Client: The target is a GIY-YIG nuclease family protein from Alphaproteobacteria, possibly just one domain of it, and the binder is a 71-residue minibinder.

Target: MDRSARKAACAAYKERKPGYGVFAVICVATGETWVGQSRHLDTQQNSLWFTLRQGSCPYGALQTAWNVHGQGGFRFEELERLRDDFPALTRPSELRNRQSIWRERLRAAAL

Starting binder: SSALRRELRQLIIQLNMLYKRARRILSSPNPGSPASRAMLVEIIDFIDYIMNEIAEVREEMEMEEEARRNQ

A model of the two together, with the target as the first chain:
């Protein structure tokens, strides 16, 4: 039952825990760094790695570096996580602020 | 907000890239191979994931709109 299995997989994605924060992706060989924000930090690496393996990452510089160095040449690091009860109304702007601070600190590109 | 609209645009770009990759596999010499079928299933599952992300962004945009009206 391909449709039933696909439906169950989609439901599992919908049930994943929230985890708001910022993360870094680092090309180990060059030190090149990208900083992004996430609503699901605990699954963010898996989602991004899948995107990069498929060649479908909309961030061209990151995709190009990935194609050159391969998955083993990259690290994923959680930089900061907001508390679970952070107010939803102000959370998007706080995430942008935290991303900007980390980008500057790490001399990184934005995701 | 403009940041949420930018995020939505990036998700749509990602969908288009996944769609193009699926079409490329279907146009390949052996699209029915076990490897091609596995890649197509993974792409379809990830499209579903991206559609869910889009729904979350739209929910946040709606929450921003509603908060502005009720201030």
């Amino acid at each position: 039952m391909d449709r039933s299995a696909r439906k169950a997989a989609c439901a599992a994605y919908k049930e994943r825990k929230p985890g708001y924060g910022v993360f870094a992706v680092i090309c180990v060989a060059t030190g090149e760094t990208w900083v992004g924000q996430s609503r699901h930090l605990d699954t963010q690496q898996n989602s991004l790695w899948f995107t990069l393996r498929q060649g479908s990452c909309p961030y061209g510089a990151l995709q190009t570096a990935w194609n050159v160095h391969g998955q083993g040449g990259f690290r994923f690091e959680e930089l900061e996580r907001l508390r679970d009860d952070f107010p939803a109304l102000t959370r998007p702007s706080e995430l942008r602020n935290r991303q900007s601070i980390w980008r500057e600190r790490l001399r990184a590109a934005a995701l | 907000s403009s940041a949420l609209r930018r995020e939505l645009r990036q998700l749509i770009i990602q969908l288009n890239m996944l769609y193009k990759r699926a079409r490329r596999i279907l146009s390949s010499p052996n699209p029915g191979s076990p490897a091609s079928r596995a890649m197509l299933v993974e792409i379809i599952d990830f499209i579903d994931y991206i559609m869910n992300e889009i729904a979350e962004v739209r929910e946040e945009m709606e929450m921003e709109e509603e908060a502005r009206r009720n201030q």

What is the site like?

Consultant: Two binder helices lie across target helices and loops. The target offers arginines, including Arg16, Arg39 and Arg96, aromatic rings at Tyr13 and Phe50, and a loop containing Ser56, Cys57 and Pro58. All structures and binding outcomes here are computational predictions, not experimental measurements.

Client: With the starting binder as the parent sequence, what does R21Y+E60Q do?

Consultant: It is expected to reduce affinity. In the parent sequence, Arg21 on the first helix hydrogen-bonds to the target's Gln54, and Glu60 on the second forms a salt bridge with the target's Arg39. Glutamine cannot supply that charge, but the design has no reliable pose, and either substitution could be responsible.

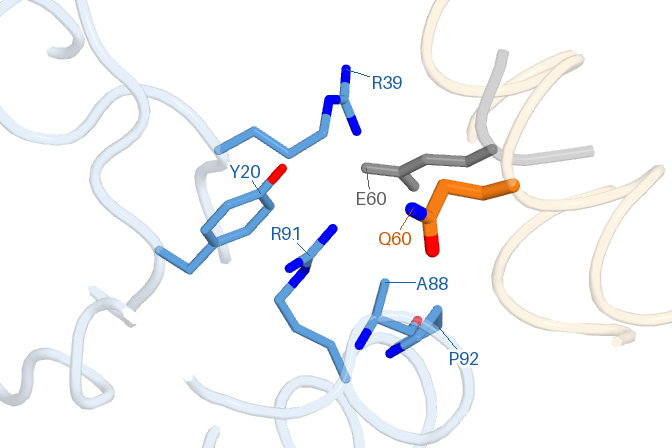
E60Q near target Arg39 and Pro92, with the old side chain gray, the new one orange and target residues blue. The close-ups each come from a single predicted structure, whose polar contacts are dashed; some don't hold up in repeat predictions, and the text doesn't count them.

Client: What about E56F?

Consultant: That comes out far behind in the prediction. The binder's Glu56 lies against target Arg39 and hydrogen-bonds to His40. The new contacts are uncertain, but a bulky ring with no hydrogen-bonding group probably suits this polar spot poorly.

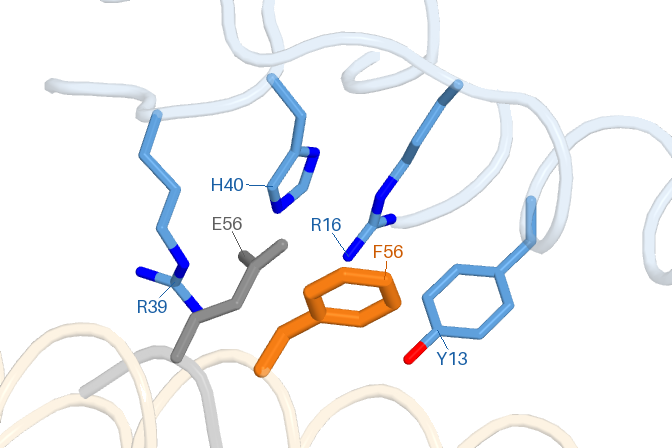
E56F with target Arg16, Arg39 and His40.

Client: And L4F+R21K?

Consultant: The pair is expected to reduce affinity sharply, and yields no dependable pose. Binder Leu4 only grazes target Arg39. Lysine keeps Arg21's charge but lacks the branched tip that bonds to target Gln54. That may matter, as may the added bulk of Phe4.

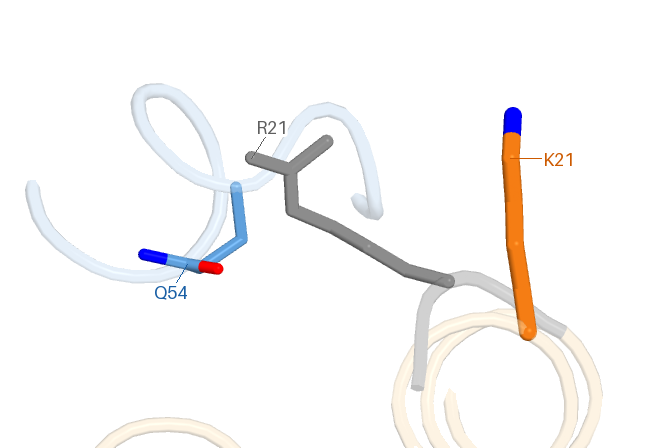
R21K beside target Gln54, overlaid on the parent sequence's pose.

Client: How does I44Q+D48V fare?

Consultant: It comes out about level in the prediction. Neither of these second-helix positions touches the target consistently, before or after, which probably explains the tolerance. The parent sequence stays.

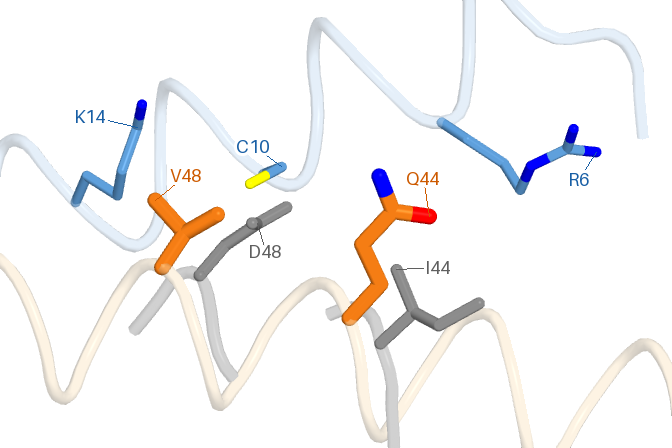
I44Q+D48V with target Arg6, Cys10 and Lys14.

Client: What happens with E60R?

Consultant: It falls far behind in the prediction, with no trustworthy pose. It puts a positive charge where Glu60 pairs with target Arg39, so attraction likely becomes repulsion. The earlier design with a neutral Gln60 is also consistent with a need for an acid here.

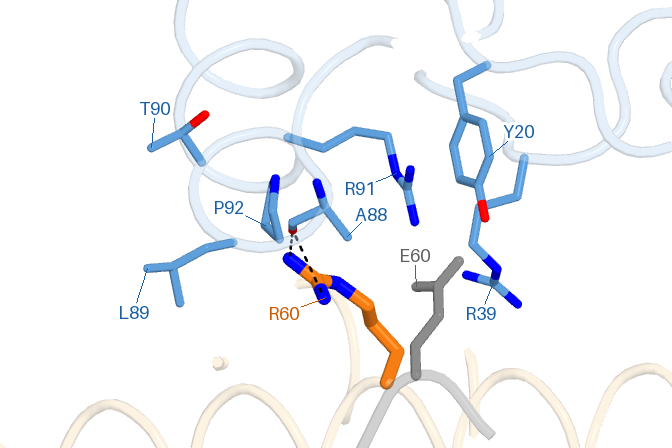
E60R among target Arg39, Arg91 and Pro92.

Client: And R21Q+E53M?

Consultant: This design is expected to reduce affinity greatly. In the parent sequence, Arg21 bonds to target Gln54, and Glu53 forms a salt bridge with target Arg16. Glutamine is shorter than arginine and methionine is uncharged, so both links may suffer, though the model cannot place the binder with confidence.

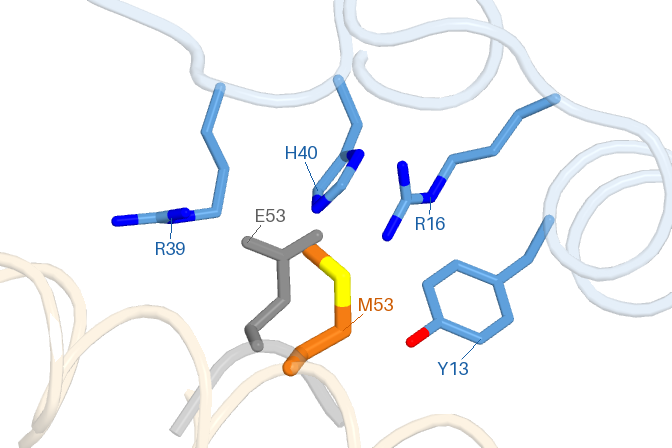
E53M with target Tyr13, Arg16 and His40.

Client: What does Q10S+E42R give?

Consultant: It comes out behind in the prediction. Binder Gln10 just brushes target Pro58 and Tyr59, while Glu42 rests against target Phe50. Serine shortens the first side chain and arginine reverses the second one's charge. Without a settled pose, the cause remains open.

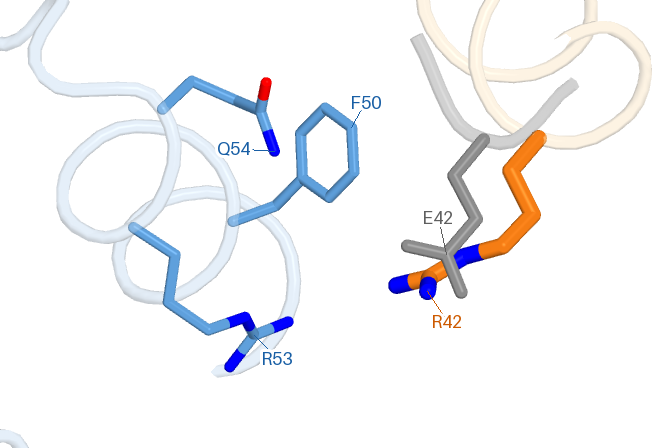
E42R near target Phe50, Arg53 and Gln54.

Client: How about M17S+E42Y?

Consultant: Together they are expected to reduce affinity substantially. Binder Met17 covers target Ser56 and Cys57, which serine is probably too short to do. Tyrosine might also crowd target Phe50, where Glu42 sits. The pose is unreliable, so both ideas are inferences.

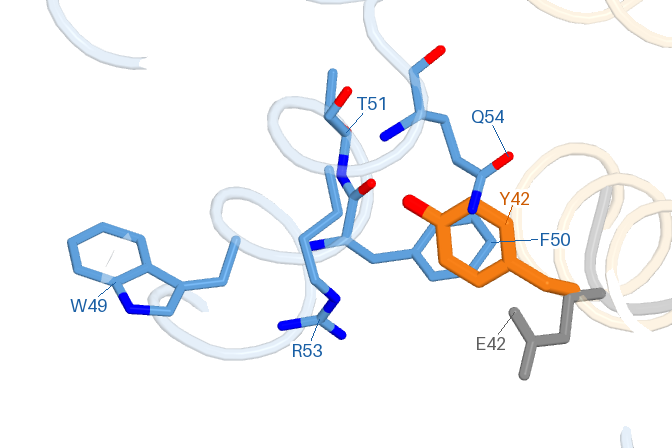
E42Y near target Phe50 and Gln54, overlaid on the parent sequence's pose.

Client: And E7Q+F46W?

Consultant: The prediction puts it far behind and gives no firm pose. Glutamine removes the charge behind Glu7's salt bridge with target Arg39. Tryptophan enlarges the ring that Phe46 sets against target Ser47 and Phe50. Lost attraction or crowding could explain it.

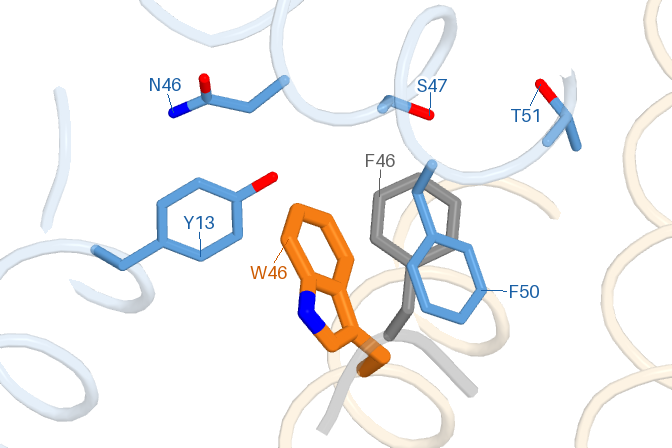
F46W with target Tyr13, Ser47 and Phe50.

Client: What about A3D+Q14N?

Consultant: It is expected to reduce affinity markedly. Binder Ala3 sits against target Arg96, and Gln14 touches target Pro58 while hydrogen-bonding to Thr51. Aspartate might seem to suit an arginine neighbour, but asparagine, one carbon shorter than glutamine, may miss Thr51. No clear pose emerges, and neither substitution can be judged separately.

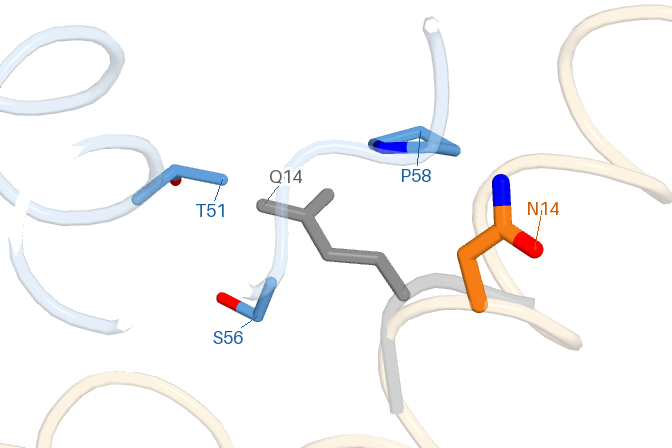
Q14N near target Thr51 and Pro58, overlaid on the parent sequence's pose.

Client: What does F46Y do?

Consultant: It is expected to leave affinity about unchanged, so the parent sequence is kept. Tyrosine meets target Ser47 and Phe50 just as phenylalanine does, although binder Gln14 loses its hydrogen bond to Thr51. The shared six-membered ring seems to be what counts.

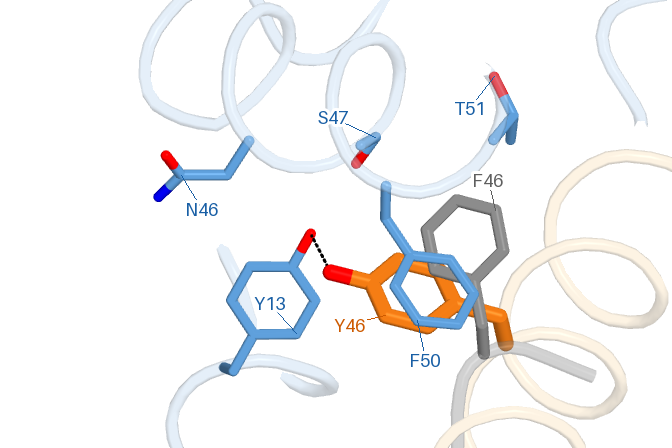
F46Y with target Tyr13, Ser47 and Phe50.

Client: And D45V?

Consultant: It is expected to enhance affinity. Asp45, on the second helix, hardly reaches target Tyr13, whereas valine nestles against it. A small nonpolar side chain probably suits that aromatic surface better than an acid, which is costly to strip of water. Binder Glu56 also gains a salt bridge with target Arg16. This design becomes the parent sequence.

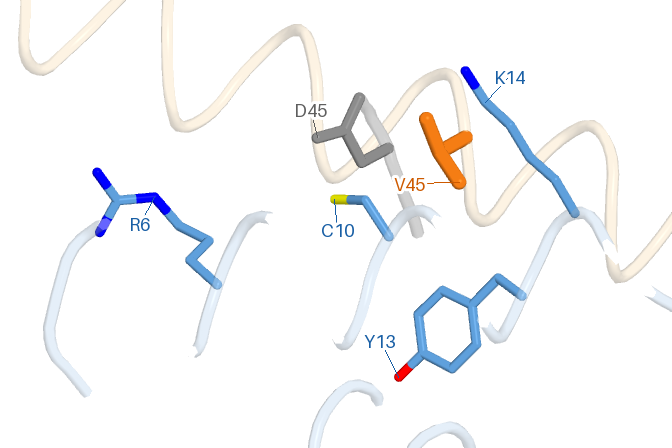
D45V beside target Cys10 and Tyr13.

Client: How does Q10M+Y49F do on that background?

Consultant: It comes out ahead in the prediction, and both substitutions carry forward. Gln10 here touches target Pro58, while methionine reaches Tyr59 too, plausibly because a flexible nonpolar chain fits against both rings. Phe49 keeps Tyr49's contacts with target Arg16 and Ser47, so the hydroxyl appears dispensable.

Binder Ile13, Met17 and Leu18 gain contacts along the target's Ser56 to Pro58 loop, while salt bridges from Glu53 to Arg39 and Glu56 to Arg16 disappear. The credit belongs to the pair.

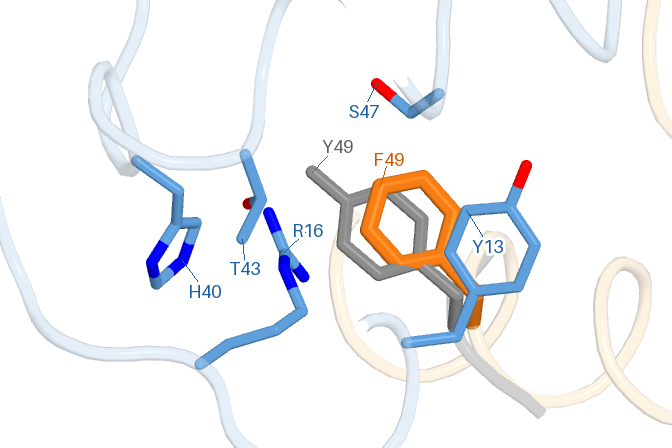
Y49F with target Tyr13, Arg16 and Ser47.

Client: What about E42T+E64Y?

Consultant: That design is expected to reduce affinity considerably. Thr42 still meets target Phe50, as Glu42 does. Glu64 skims target Leu89, Pro92 and Arg96, and tyrosine skims only Leu89. Binder Phe46 loses touch with Ser47, and Glu60 with Pro92. These modest shifts hardly explain so large a drop, though removing acids near a positively charged target may contribute.

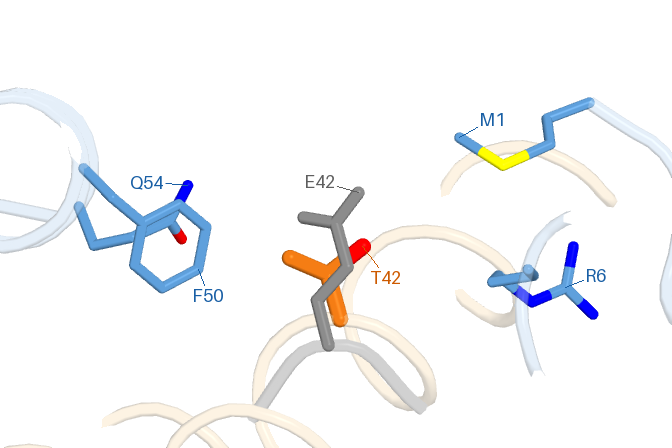
E42T with target Arg6, Phe50 and Gln54.

Client: And R21L?

Consultant: It comes out behind in the prediction. Leucine still touches target Gln54 but cannot hydrogen-bond to it. Binder Ile13, Met17 and Leu18 also lose contacts with the target loop, and new polar links from Asp48 and Glu53 apparently do not compensate. Every design replacing Arg21 has trailed, suggesting that its reach and hydrogen-bonding tip help anchor this end of the helix.

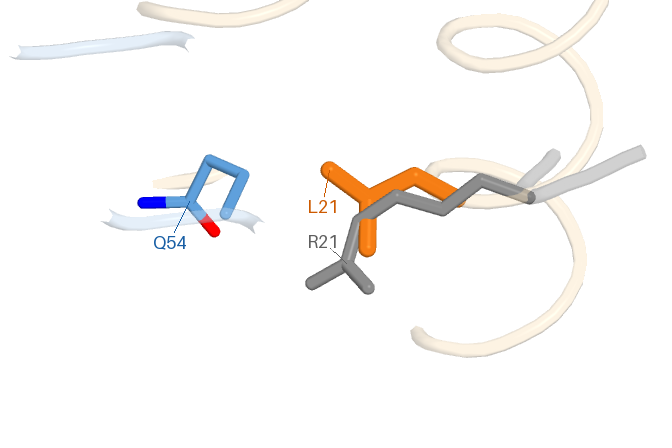
R21L beside target Gln54.

Client: What does E56D do?

Consultant: It is expected to reduce affinity. Aspartate keeps the charge and the contact with target Arg39 but loses His40, hydrogen bond included. Binder Glu53 picks up links to both, while Phe49 slips off target Ser47 and Arg21 makes less contact with Gln54. Taken with E56F, this suggests the position needs a polar group at glutamate's length.

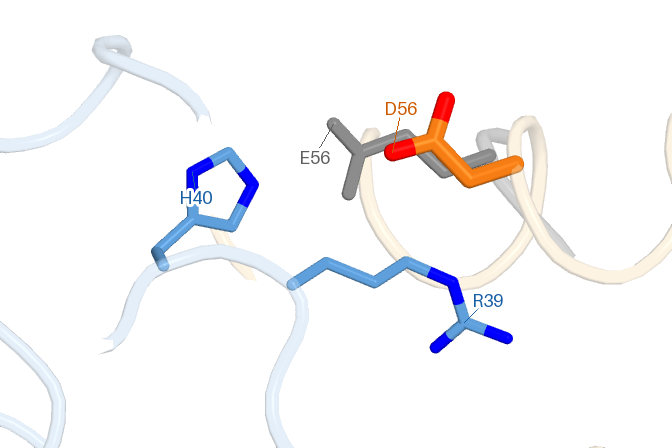
E56D with target Arg39 and His40.

Client: And E7D+M17R?

Consultant: It comes out far ahead in the prediction and becomes the parent sequence. Glu7 forms a salt bridge with target Arg39, whereas the shorter Asp7 pairs with both Arg39 and Arg96. Met17 lies along target Ser56, Cys57 and Pro58, while arginine keeps the Ser56 contact and hydrogen-bonds to the Cys57 backbone. Its long stem and polar tip seem well matched to an exposed loop.

Binder Gln14, Leu18 and Ile43 gain contacts with target Thr51, Gln54 and Phe50 respectively, though Arg21 and Glu56 lose some packing. How the gain divides between the substitutions is unknown.

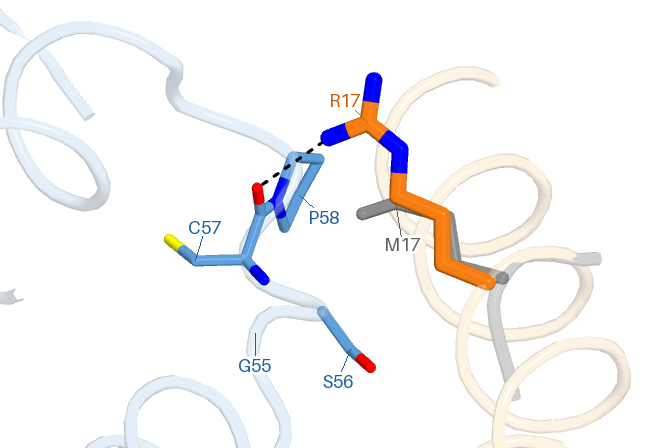
M17R along target Ser56, Cys57 and Pro58.

Client: Which design is best overall?

Consultant: That one, carrying E7D+Q10M+M17R+D45V+Y49F. It is expected to enhance affinity greatly over the starting binder, and its interface is modelled with confidence.

Final binder: SSALRRDLRMLIIQLNRLYKRARRILSSPNPGSPASRAMLVEIIVFIDFIMNEIAEVREEMEMEEEARRNQ

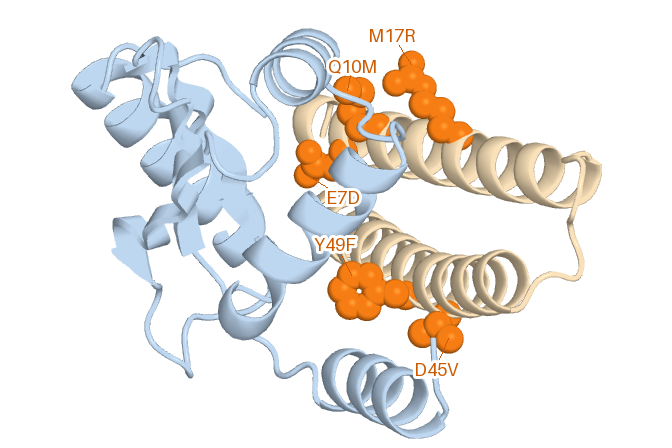
The whole final complex, with the target pale blue, the binder pale orange and side chains that differ from the start as orange spheres.

Client: So what does this target want from a binder?

Consultant: The predictions favor acids facing its arginines: binder Asp7 with Arg39 and Arg96, Glu53 with Arg16, and Glu60 with Arg39. Glu56 supplies the reach to bond with target His40.

Along the first helix, they favor nonpolar Met10 against target Pro58 and Tyr59, then hydrogen-bonding side chains: Gln14 to Thr51, Arg17 to the Cys57 backbone and Arg21 to Gln54. On the second, they favor nonpolar Val45 against target Tyr13, phenylalanine or tyrosine at 46 against Phe50, and Phe49 against Tyr13, Arg16 and Ser47. The evidence for positions 7, 10, 14, 17, 49 and 53 comes from paired substitutions, so it is less specific.

They argue against reversing the charge at 60, shortening Glu56 or making it aromatic, and replacing Arg21. Every design altering Glu42 also trails, although always with a second substitution, so that position calls for caution.